# Interface mutations in a minibinder against a DUF985 protein

The target was a DUF985 domain-containing protein from Candidatus Amesbacteria.

Target sequence: MGVERGSSPLESFEWEGQVEPVSYVTTENVAPGVRCEVYTFVNDPTTKDLGIIFVEPGHATPRQRVLQGEVTYEGYISGEGVKLEIVRKDGSMVTLLAQSGLAVAVMVGDIMQWRAGANSPLKAFEVCFPPYAEGRYETVE

Starting sequence of the 80-residue minibinder: MKFLVAQKLKSFEELAEEVKKKGKVAIEIYDEELKVWVPALAEFIKNGKPDFEITSSSGKNYLLTHDDHGEEELEKLLKN

The two are predicted to dock like this:
């Protein structure tokens, strides 16, 4: 039987040295092997939201360009042989490899993709300023 | 779990100020072998020395002394 990946929805989220209460909203199936648990920040629900991204072994998120928003933060939570690749609007590249406690800002015009390990699932987070709305991303090839 | 957002910094002075305020700071540095920017953690080395340890998400460690040599090394990592 497989390993359980967390049990209950988060009640808080710590980042930037602060612990903020969060409330689970729903889980969305983003793509084959990719799901996202959506949360609101209870004390700040209109400024930002939280997504916890789960990617099955050997799978990746769609490659997506950010079309709108002030900023999107992406960070690694767990997994082996996983990575985030970002192509900046100016053509430079950023790669976040598996290192807990780090996040990177993704700006409008950037392209991003998370990839799980061949034999390891990925768990990552996404914080959107303002909260996600339809049209924020477009899938690219 | 505590998460730090990587910042692009321009100088040794900015890094020192941020680490002094926060204790541990996430930054972006350029990895010449990989030809990409990578997030890294920076913090002071304890026991009163003003030197930095930078631990890259690419698995590399850098020790930067607080002198002209450390400033030159940091400029390479910031690609300035």
């Amino acid at each position: 039987m497989g390993v359980e990946r967390g049990s209950s929805p988060l009640e808080s989220f710590e980042w930037e040295g602060q612990v903020e209460p969060v409330s689970y909203v729903t889980t969305e199936n983003v793509a084959p092997g990719v799901r996202c648990e959506v949360y609101t920040f209870v004390n700040d629900p209109t400024t930002k939201d939280l997504g916890i991204i789960f990617v099955e072994p050997g799978h990746a998120t769609p490659r997506q360009r950010v079309l709108q928003g002030e900023v999107t933060y992406e960070g690694y939570i767990s997994g082996e042989g996983v990575k985030l690749e970002i192509v900046r609007k100016d053509g430079s590249m950023v790669t976040l490899l598996a290192q807990s406690g780090l996040a990177v800002a993704v700006m409008v015009g950037d392209i991003m993709q998370w990839r799980a390990g061949a034999n390891s699932p990925l768990k990552a987070f996404e914080v959107c300023f303002p909260p996600y709305a339809e049209g924020r991303y477009e899938t690219v090839e | 779990m505590k998460f730090l957002v990587a910042q692009k910094l321009k100088s040794f002075e900015e890094l020192a100020e941020e680490v002094k305020k926060k204790g541990k700071v996430a930054i972006e540095i350029y990895d010449e072998e990989l030809k990409v920017w990578v997030p890294a953690l920076a913090e002071f080395i304890k026991n009163g020395k003003p030197d930095f340890e930078i631990t890259s998400s690419s698995g590399k460690n850098y020790l930067l002394t607080h002198d002209d040599h450390g400033e030159e090394e940091l400029e390479k990592l910031l690609k300035n």

All structures and binding outcomes were computed, and none was measured.

## The binder's N-terminal loop and its other contact sites

V5S/E28A gave a much worse predicted binder than the starting design, which remained the reference. Binder V5 had packed against target W15, E16 and Y73, and binder E28, on the first strand, had formed a salt bridge with target R88. The mutant could not be placed reliably on the target. Serine offers less nonpolar surface and alanine has no charge, so either loss could have been responsible.

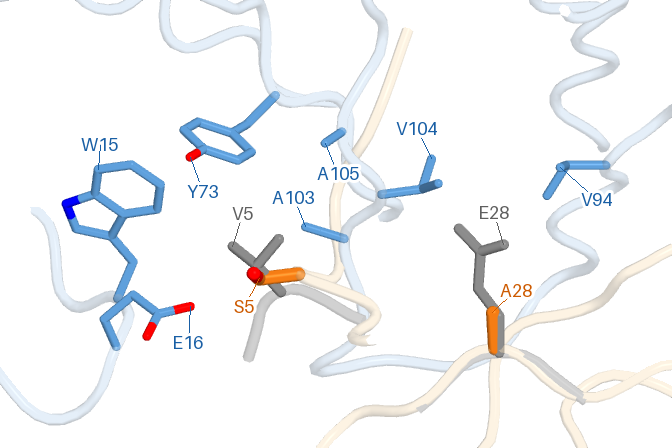
V5S/E28A overlaid on the reference pose near target W15, E16, Y73 and V94, with old side chains gray, new ones orange and target residues blue. Here and below, any dashes link polar atoms that lie close in one sampled model; a bond that most other predictions lack is treated as absent in the text.

For the F3I/V5R mutant, the modelled interface bound worse. Binder R5 gained a salt bridge to target E16 and a hydrogen bond to target Y73. However, I3 lost the phenylalanine's contacts with target I77 and G101 and its backbone hydrogen bond to E16, while binder M1 and K2 also lost packing. The new polar contacts may not have made up for removing the aromatic ring.

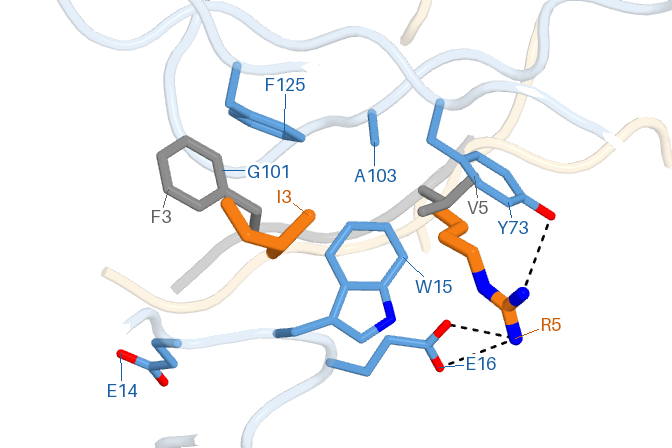
F3I/V5R beside target W15, E16, Y73 and F125.

Against the reference, V5I/V36Y lost on predicted binding. Binder I5 kept the valine's partners and added a backbone hydrogen bond to target E16, and Y36, on the second strand, reached beyond target M93 to V94 and T95. Binder F3 lost contact with target F13, but otherwise the contacts did not explain the decline.

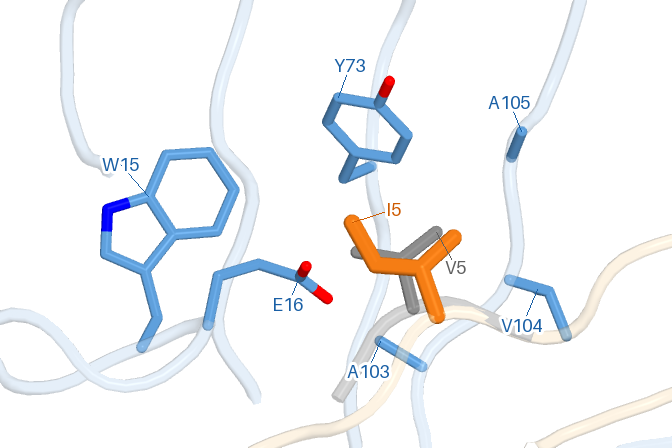
V5I beside target W15, E16 and Y73.

Adding A26S/S57E was predicted to weaken binding. Binder position 26 only grazed target L102 as either residue. Binder E57, in a loop, added packing against target L96, L97 and L102 and hydrogen bonds to the L97 and Q99 backbone, while binder L41 lost its contact with L102. Placing a carboxylate among leucines may have cost more than those bonds returned.

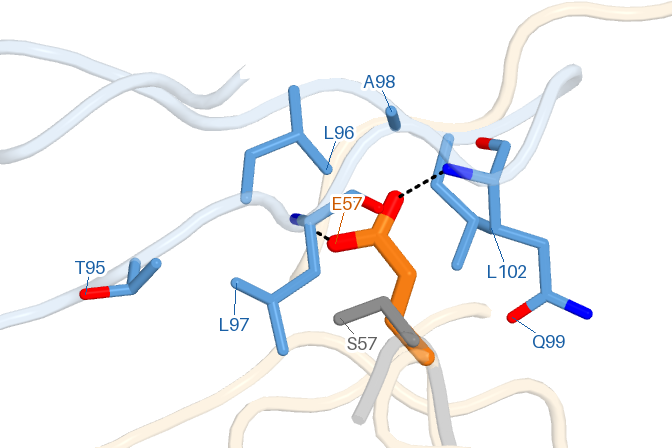
S57E among target L96, L97, Q99 and L102.

In the F3W/L34K mutant, the computed interaction was strengthened, and this design became the reference. Binder W3 kept the phenylalanine's packing against target W15, G101 and F125. It gave up contacts with F13, I77 and E16 but hydrogen-bonded to the target E14 backbone, plausibly through the indole NH that phenylalanine lacks. Binder position 34 had no stable contact before or after, making W3 the likelier contributor, although it was not tested alone.

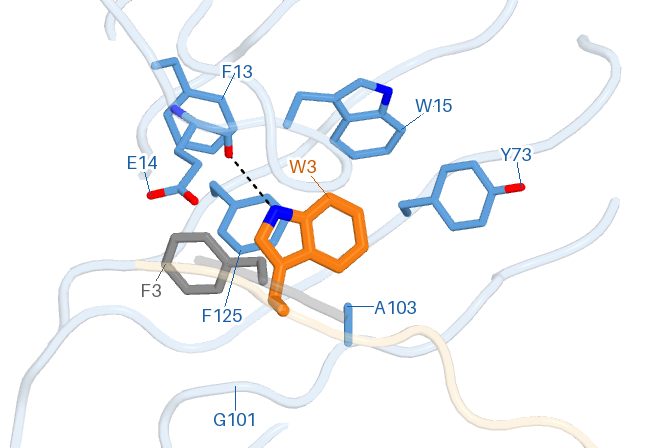
F3W among target E14, W15, G101 and F125.

K2Q/L4P gave a much worse predicted binder than the new reference. Binder L4 had made backbone hydrogen bonds with target G101 and A103, and P4 kept only the latter, consistent with proline having no amide hydrogen. New contacts from P4 to target L102, and from binder Q2 to target E14 and E16, apparently did not compensate.

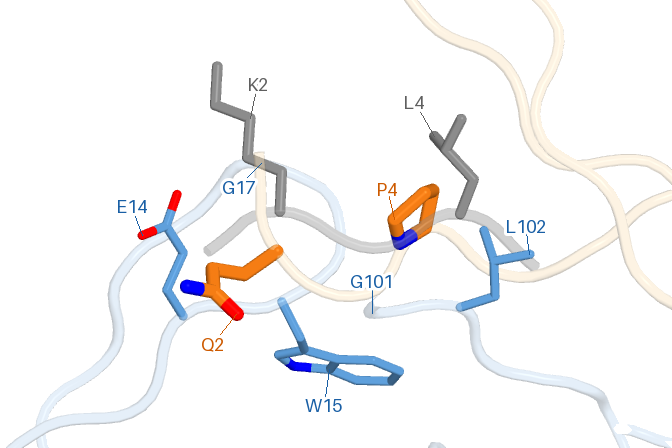
K2Q/L4P near target E14, G17, G101 and L102.

For A6M/A40P, the interface was expected to bind far worse, and no dependable bound arrangement emerged. The backbone of binder A6 had paired with target A103, whereas binder A40 had only brushed target L102. Methionine may have crowded that pairing, or proline may have distorted the binder's second strand.

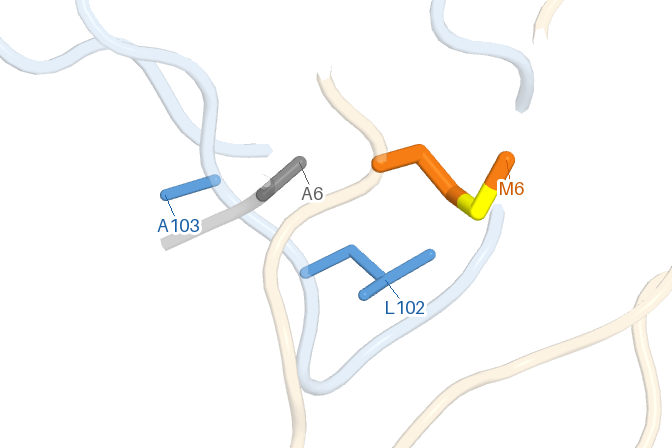
A6M overlaid on the reference pose beside target L102 and A103.

Compared with the reference, W3Q/S58T lost heavily on predicted binding. Binder Q3 still touched target F125 but lacked the tryptophan's packing against target W15 and G101 and its bond to E14. Binder P39 also lost target V94. Since binder position 58 stayed at the fringe of target L97, removal of the large ring was the more plausible cause.

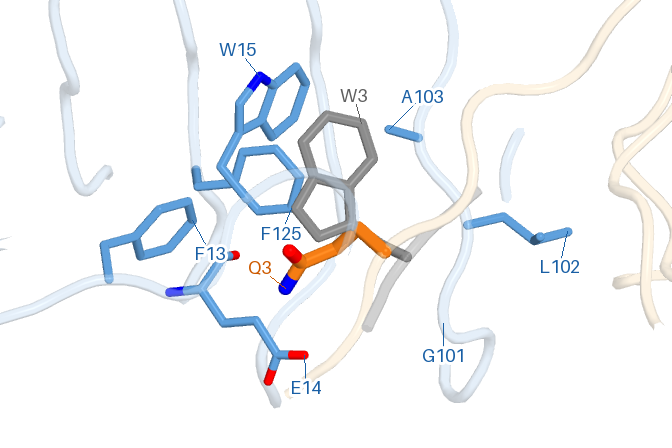
W3Q among target E14, W15, G101 and F125.

## The binder's strands and loops along the target surface

Introducing L4T/P39T was predicted to make binding much weaker, and the mutant's position on the target was uncertain. Binder P39 had rested on target V94 and L96, and the binder L4 backbone had bonded to target G101 and A103. A hydroxyl may suit the nonpolar V94 and L96 poorly, but the effects of the two threonines could not be separated.

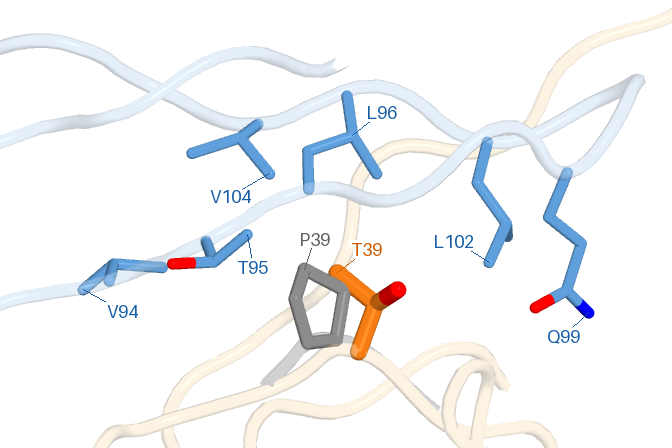
P39T near target V94, L96, L102 and V104.

In the M1K/V5F mutant, the modelled interaction was greatly weakened, leaving no trustworthy complex to inspect. Binder M1 had contacted target E14 and S100, and binder V5 had packed against target Y73. Phenylalanine may have been too bulky there, although the added charge at position 1 could also have mattered.

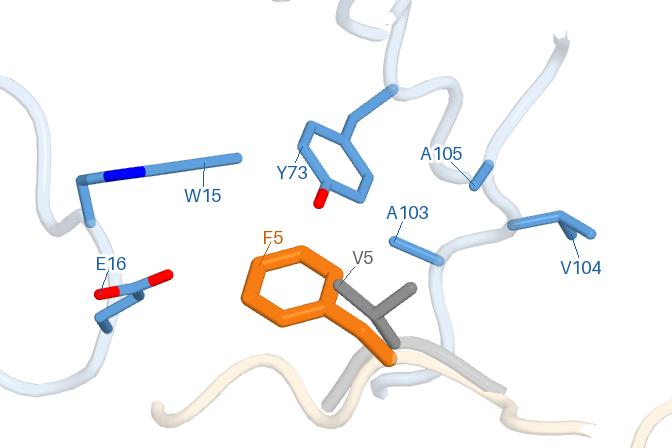
V5F beside target W15, Y73 and V104.

E28R/A40V produced a far poorer predicted binder with no well-defined placement. Binder E28 had formed the salt bridge with target R88 and packed against V94, so arginine would be expected to turn an attraction into a repulsion. Valine also added bulk at binder position 40, at the edge of target L102, with unknown effect.

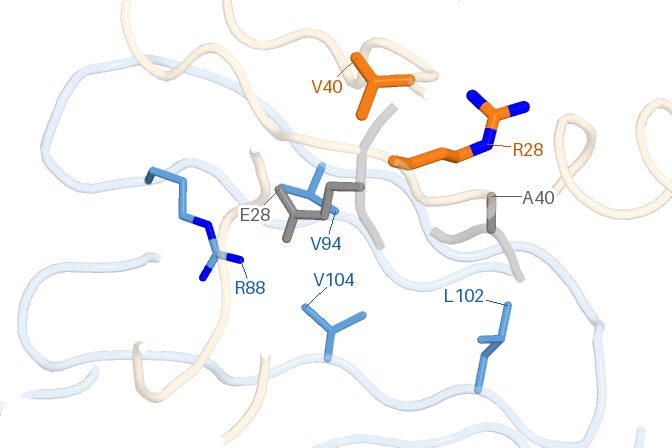
E28R/A40V overlaid on the reference pose near target R88, V94 and L102.

For P39I/S58D, the modelled interface bound better, and both mutations were carried forward. Binder I39 extended the proline's packing from target V94 and L96 to L102 and V104. It also made a backbone hydrogen bond with target T95, as a restored amide NH would allow. Binder L4, V5 and S57 gained contacts with target L102, V104 and L97, respectively. Binder D58 hardly met target L97, which suggested that filling the hydrophobic patch mattered more.

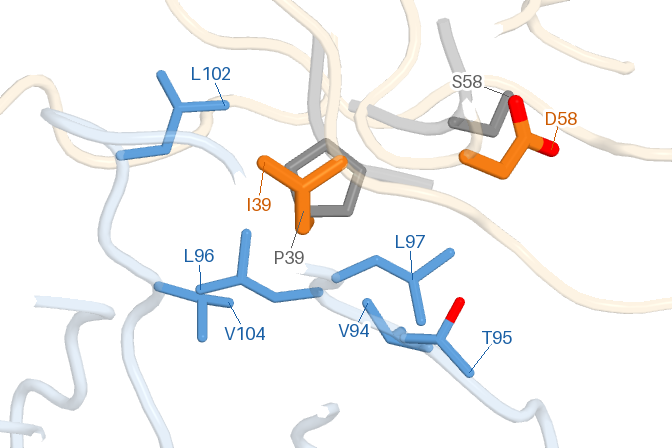
P39I/S58D with target V94, T95, L96, L97, L102 and V104.

Against this reference, K2P/I39P lost on predicted binding. Restoring proline at binder position 39 removed the bond to target T95 and the packing against L102 and V104, and binder L4 and V5 lost their recent gains. This supported a role for isoleucine without isolating it, because binder position 2 also shifted from target G17 to E14, and binder W3 lost its bond to E14.

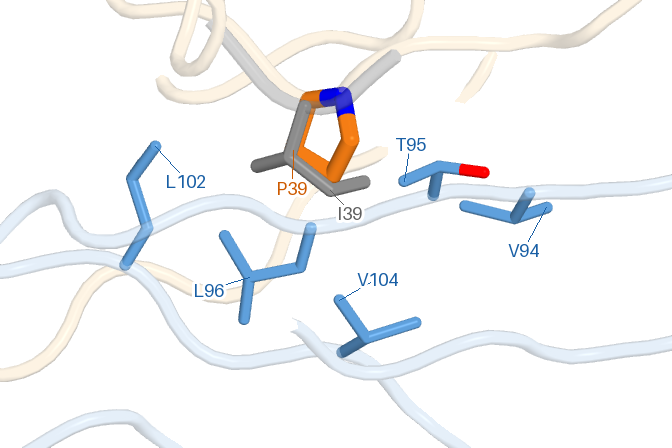
I39P beside target V94, T95, L96, L102 and V104.

Adding A6W/I39L was expected to weaken binding sharply, and the prediction did not settle on a binding mode. Tryptophan may not have fitted where the binder A6 backbone paired with target A103. Leucine, branched differently from isoleucine, may also have matched target V94, L96, L102 and V104 less well.

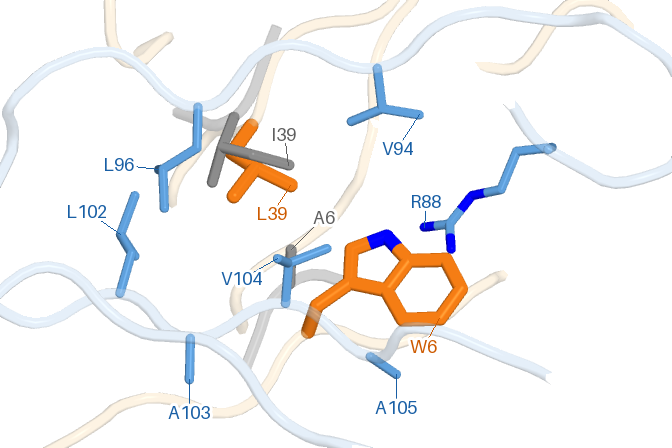
A6W/I39L near target V94, L96, A103 and V104.

In the I39M/D58E mutant, the computed interaction was much weakened. Binder M39 kept target V94, L96 and V104 but lost L102 and the backbone bond to T95. Binder E58 now packed against target L97, yet binder S57 lost its bond to that residue and binder L4 lost target L102. Hydrophobicity alone thus seemed insufficient at position 39, where a β-branched side chain may better support strand pairing.

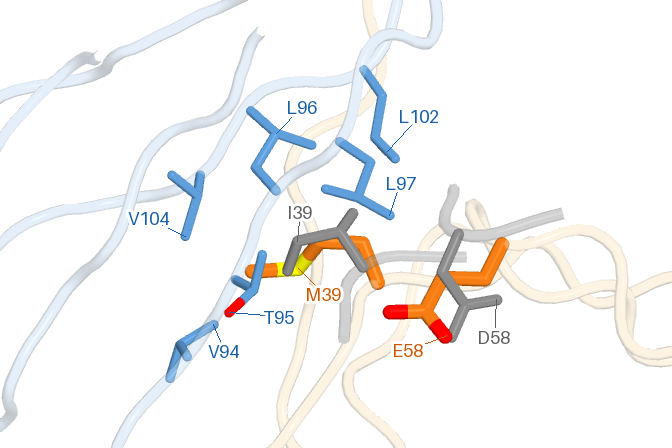
I39M/D58E with target V94, T95, L96, L97 and L102.

## Aromatic contacts and backbone pairing

W3Y/W37Y gave a worse predicted binder. Binder Y3 gained packing against target W15 and a backbone bond with E16, but lost the tryptophan's reach to target Y76 and I77 and its bond to E14. Binder Y37 preserved the backbone pairing with target M93 and T95 while trading packing against M93 for S92. The smaller rings may have covered these surfaces less fully.

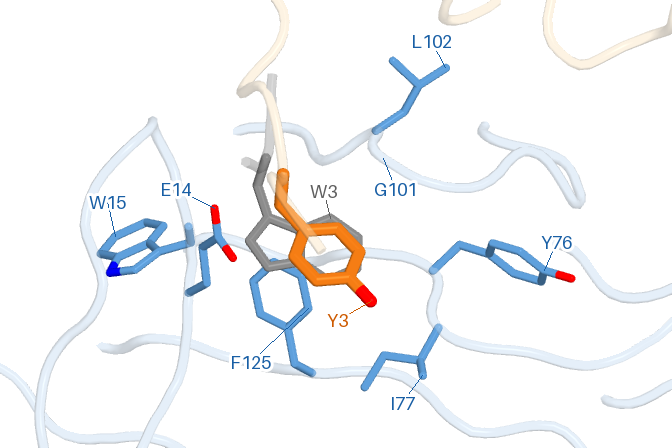
W3Y among target E14, W15, Y76, I77 and F125.

For M1E/E28F, the interface was computed to bind far worse, and its geometry was too uncertain to interpret. Phenylalanine could not replace the salt bridge from binder E28 to target R88. Glutamate at binder position 1, whose backbone had bonded to target E14, may also have brought like charges together.

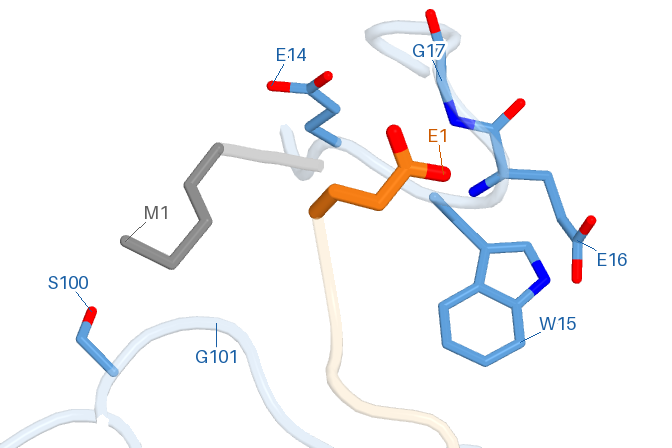
M1E overlaid on the reference pose near target E14, E16 and S100.

Relative to the reference, A6L/V36S lost by a wide margin on predicted binding. Binder L6 had no persistent contact where alanine had paired with target A103, and binder M1 moved from target S100 to pair with the E14 and E16 backbone. Binder S36 still touched target M93, as valine had. The rearrangement suggested, as before, that position 6 had little room for bulk.

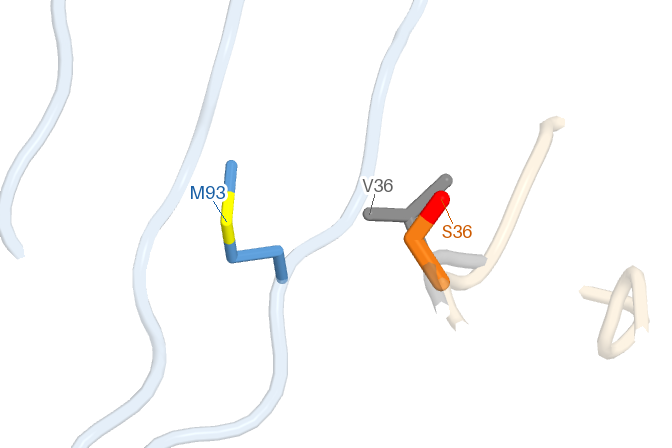
V36S beside target M93.

Adding L4F/T55L was predicted to tighten binding, and both mutations were kept. Binder F4 retained the backbone bonds with target G101 and A103 and packed against G101 instead of L102. On the binder's third strand, L55 made a backbone hydrogen bond to target Q99, which threonine had scarcely reached. Either change could have outweighed the lost contact between binder K2 and target G17.

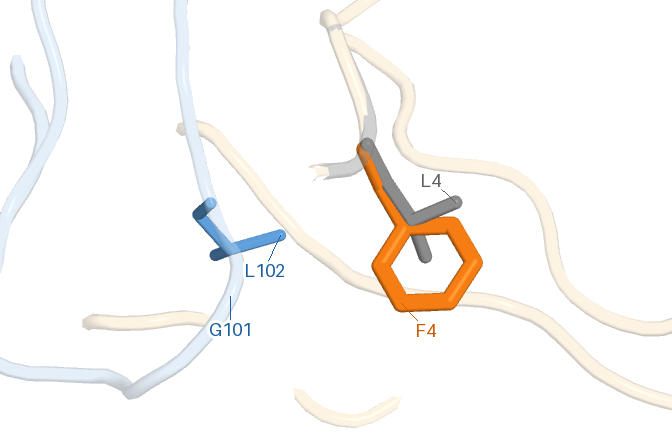
L4F beside target G101 and L102.

## The whole interface

The best design combined F3W/L4F/L34K/P39I/T55L/S58D. It had a confidently modelled interface and was predicted to bind far better than the starting design.

Final sequence: MKWFVAQKLKSFEELAEEVKKKGKVAIEIYDEEKKVWVIALAEFIKNGKPDFEILSSDGKNYLLTHDDHGEEELEKLLKN

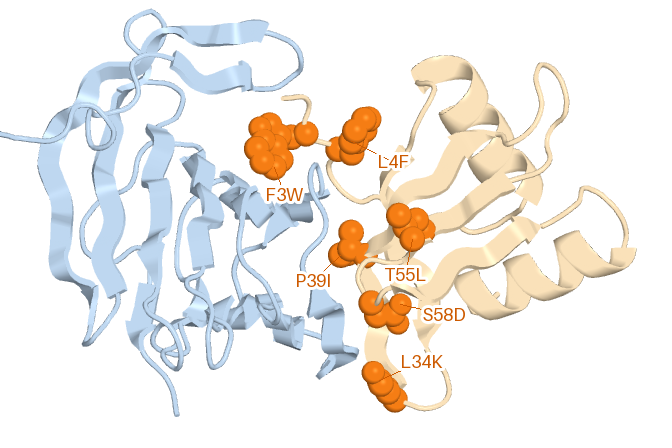
The final complex, with the target pale blue, the binder pale orange and side chains that differ from the start shown as orange spheres.

Because mutations came in pairs, the preferences of single positions remained inferences. In the binder's N-terminal loop, the predictions favored tryptophan at position 3, a large aromatic residue that covered target F13, W15, Y76, I77, G101 and F125 and bonded to the E14 backbone. They favored intact backbone pairing with target G101 and A103, provided by phenylalanine at position 4 and a small alanine at position 6. Between these, a compact valine at position 5 met target Y73 and V104.

On the binder's strands, the predictions favored an acidic residue at position 28 opposite target R88, and a β-branched, nonpolar isoleucine at position 39 against target V94, L96, L102 and V104. Binder W37 and I39 paired with the target strand at M93 and T95, flanked by nonpolar packing from binder V36 and L41. Binder L55 and a small S57 supplied hydrogen bonds to the target's L97–Q99 loop, whereas binder K34 and D58 were carried along with no clear interface role.

The predictions disfavored mutants with a smaller or polar residue at binder position 3, proline at 4 or 39, any tested replacement of V5, bulk at 6, loss of the acid at 28, or a charged side chain at 1 or 57. Even mutants with leucine or methionine at 39 fared poorly, suggesting that this target rewards side-chain shape and backbone pairing as well as hydrophobicity.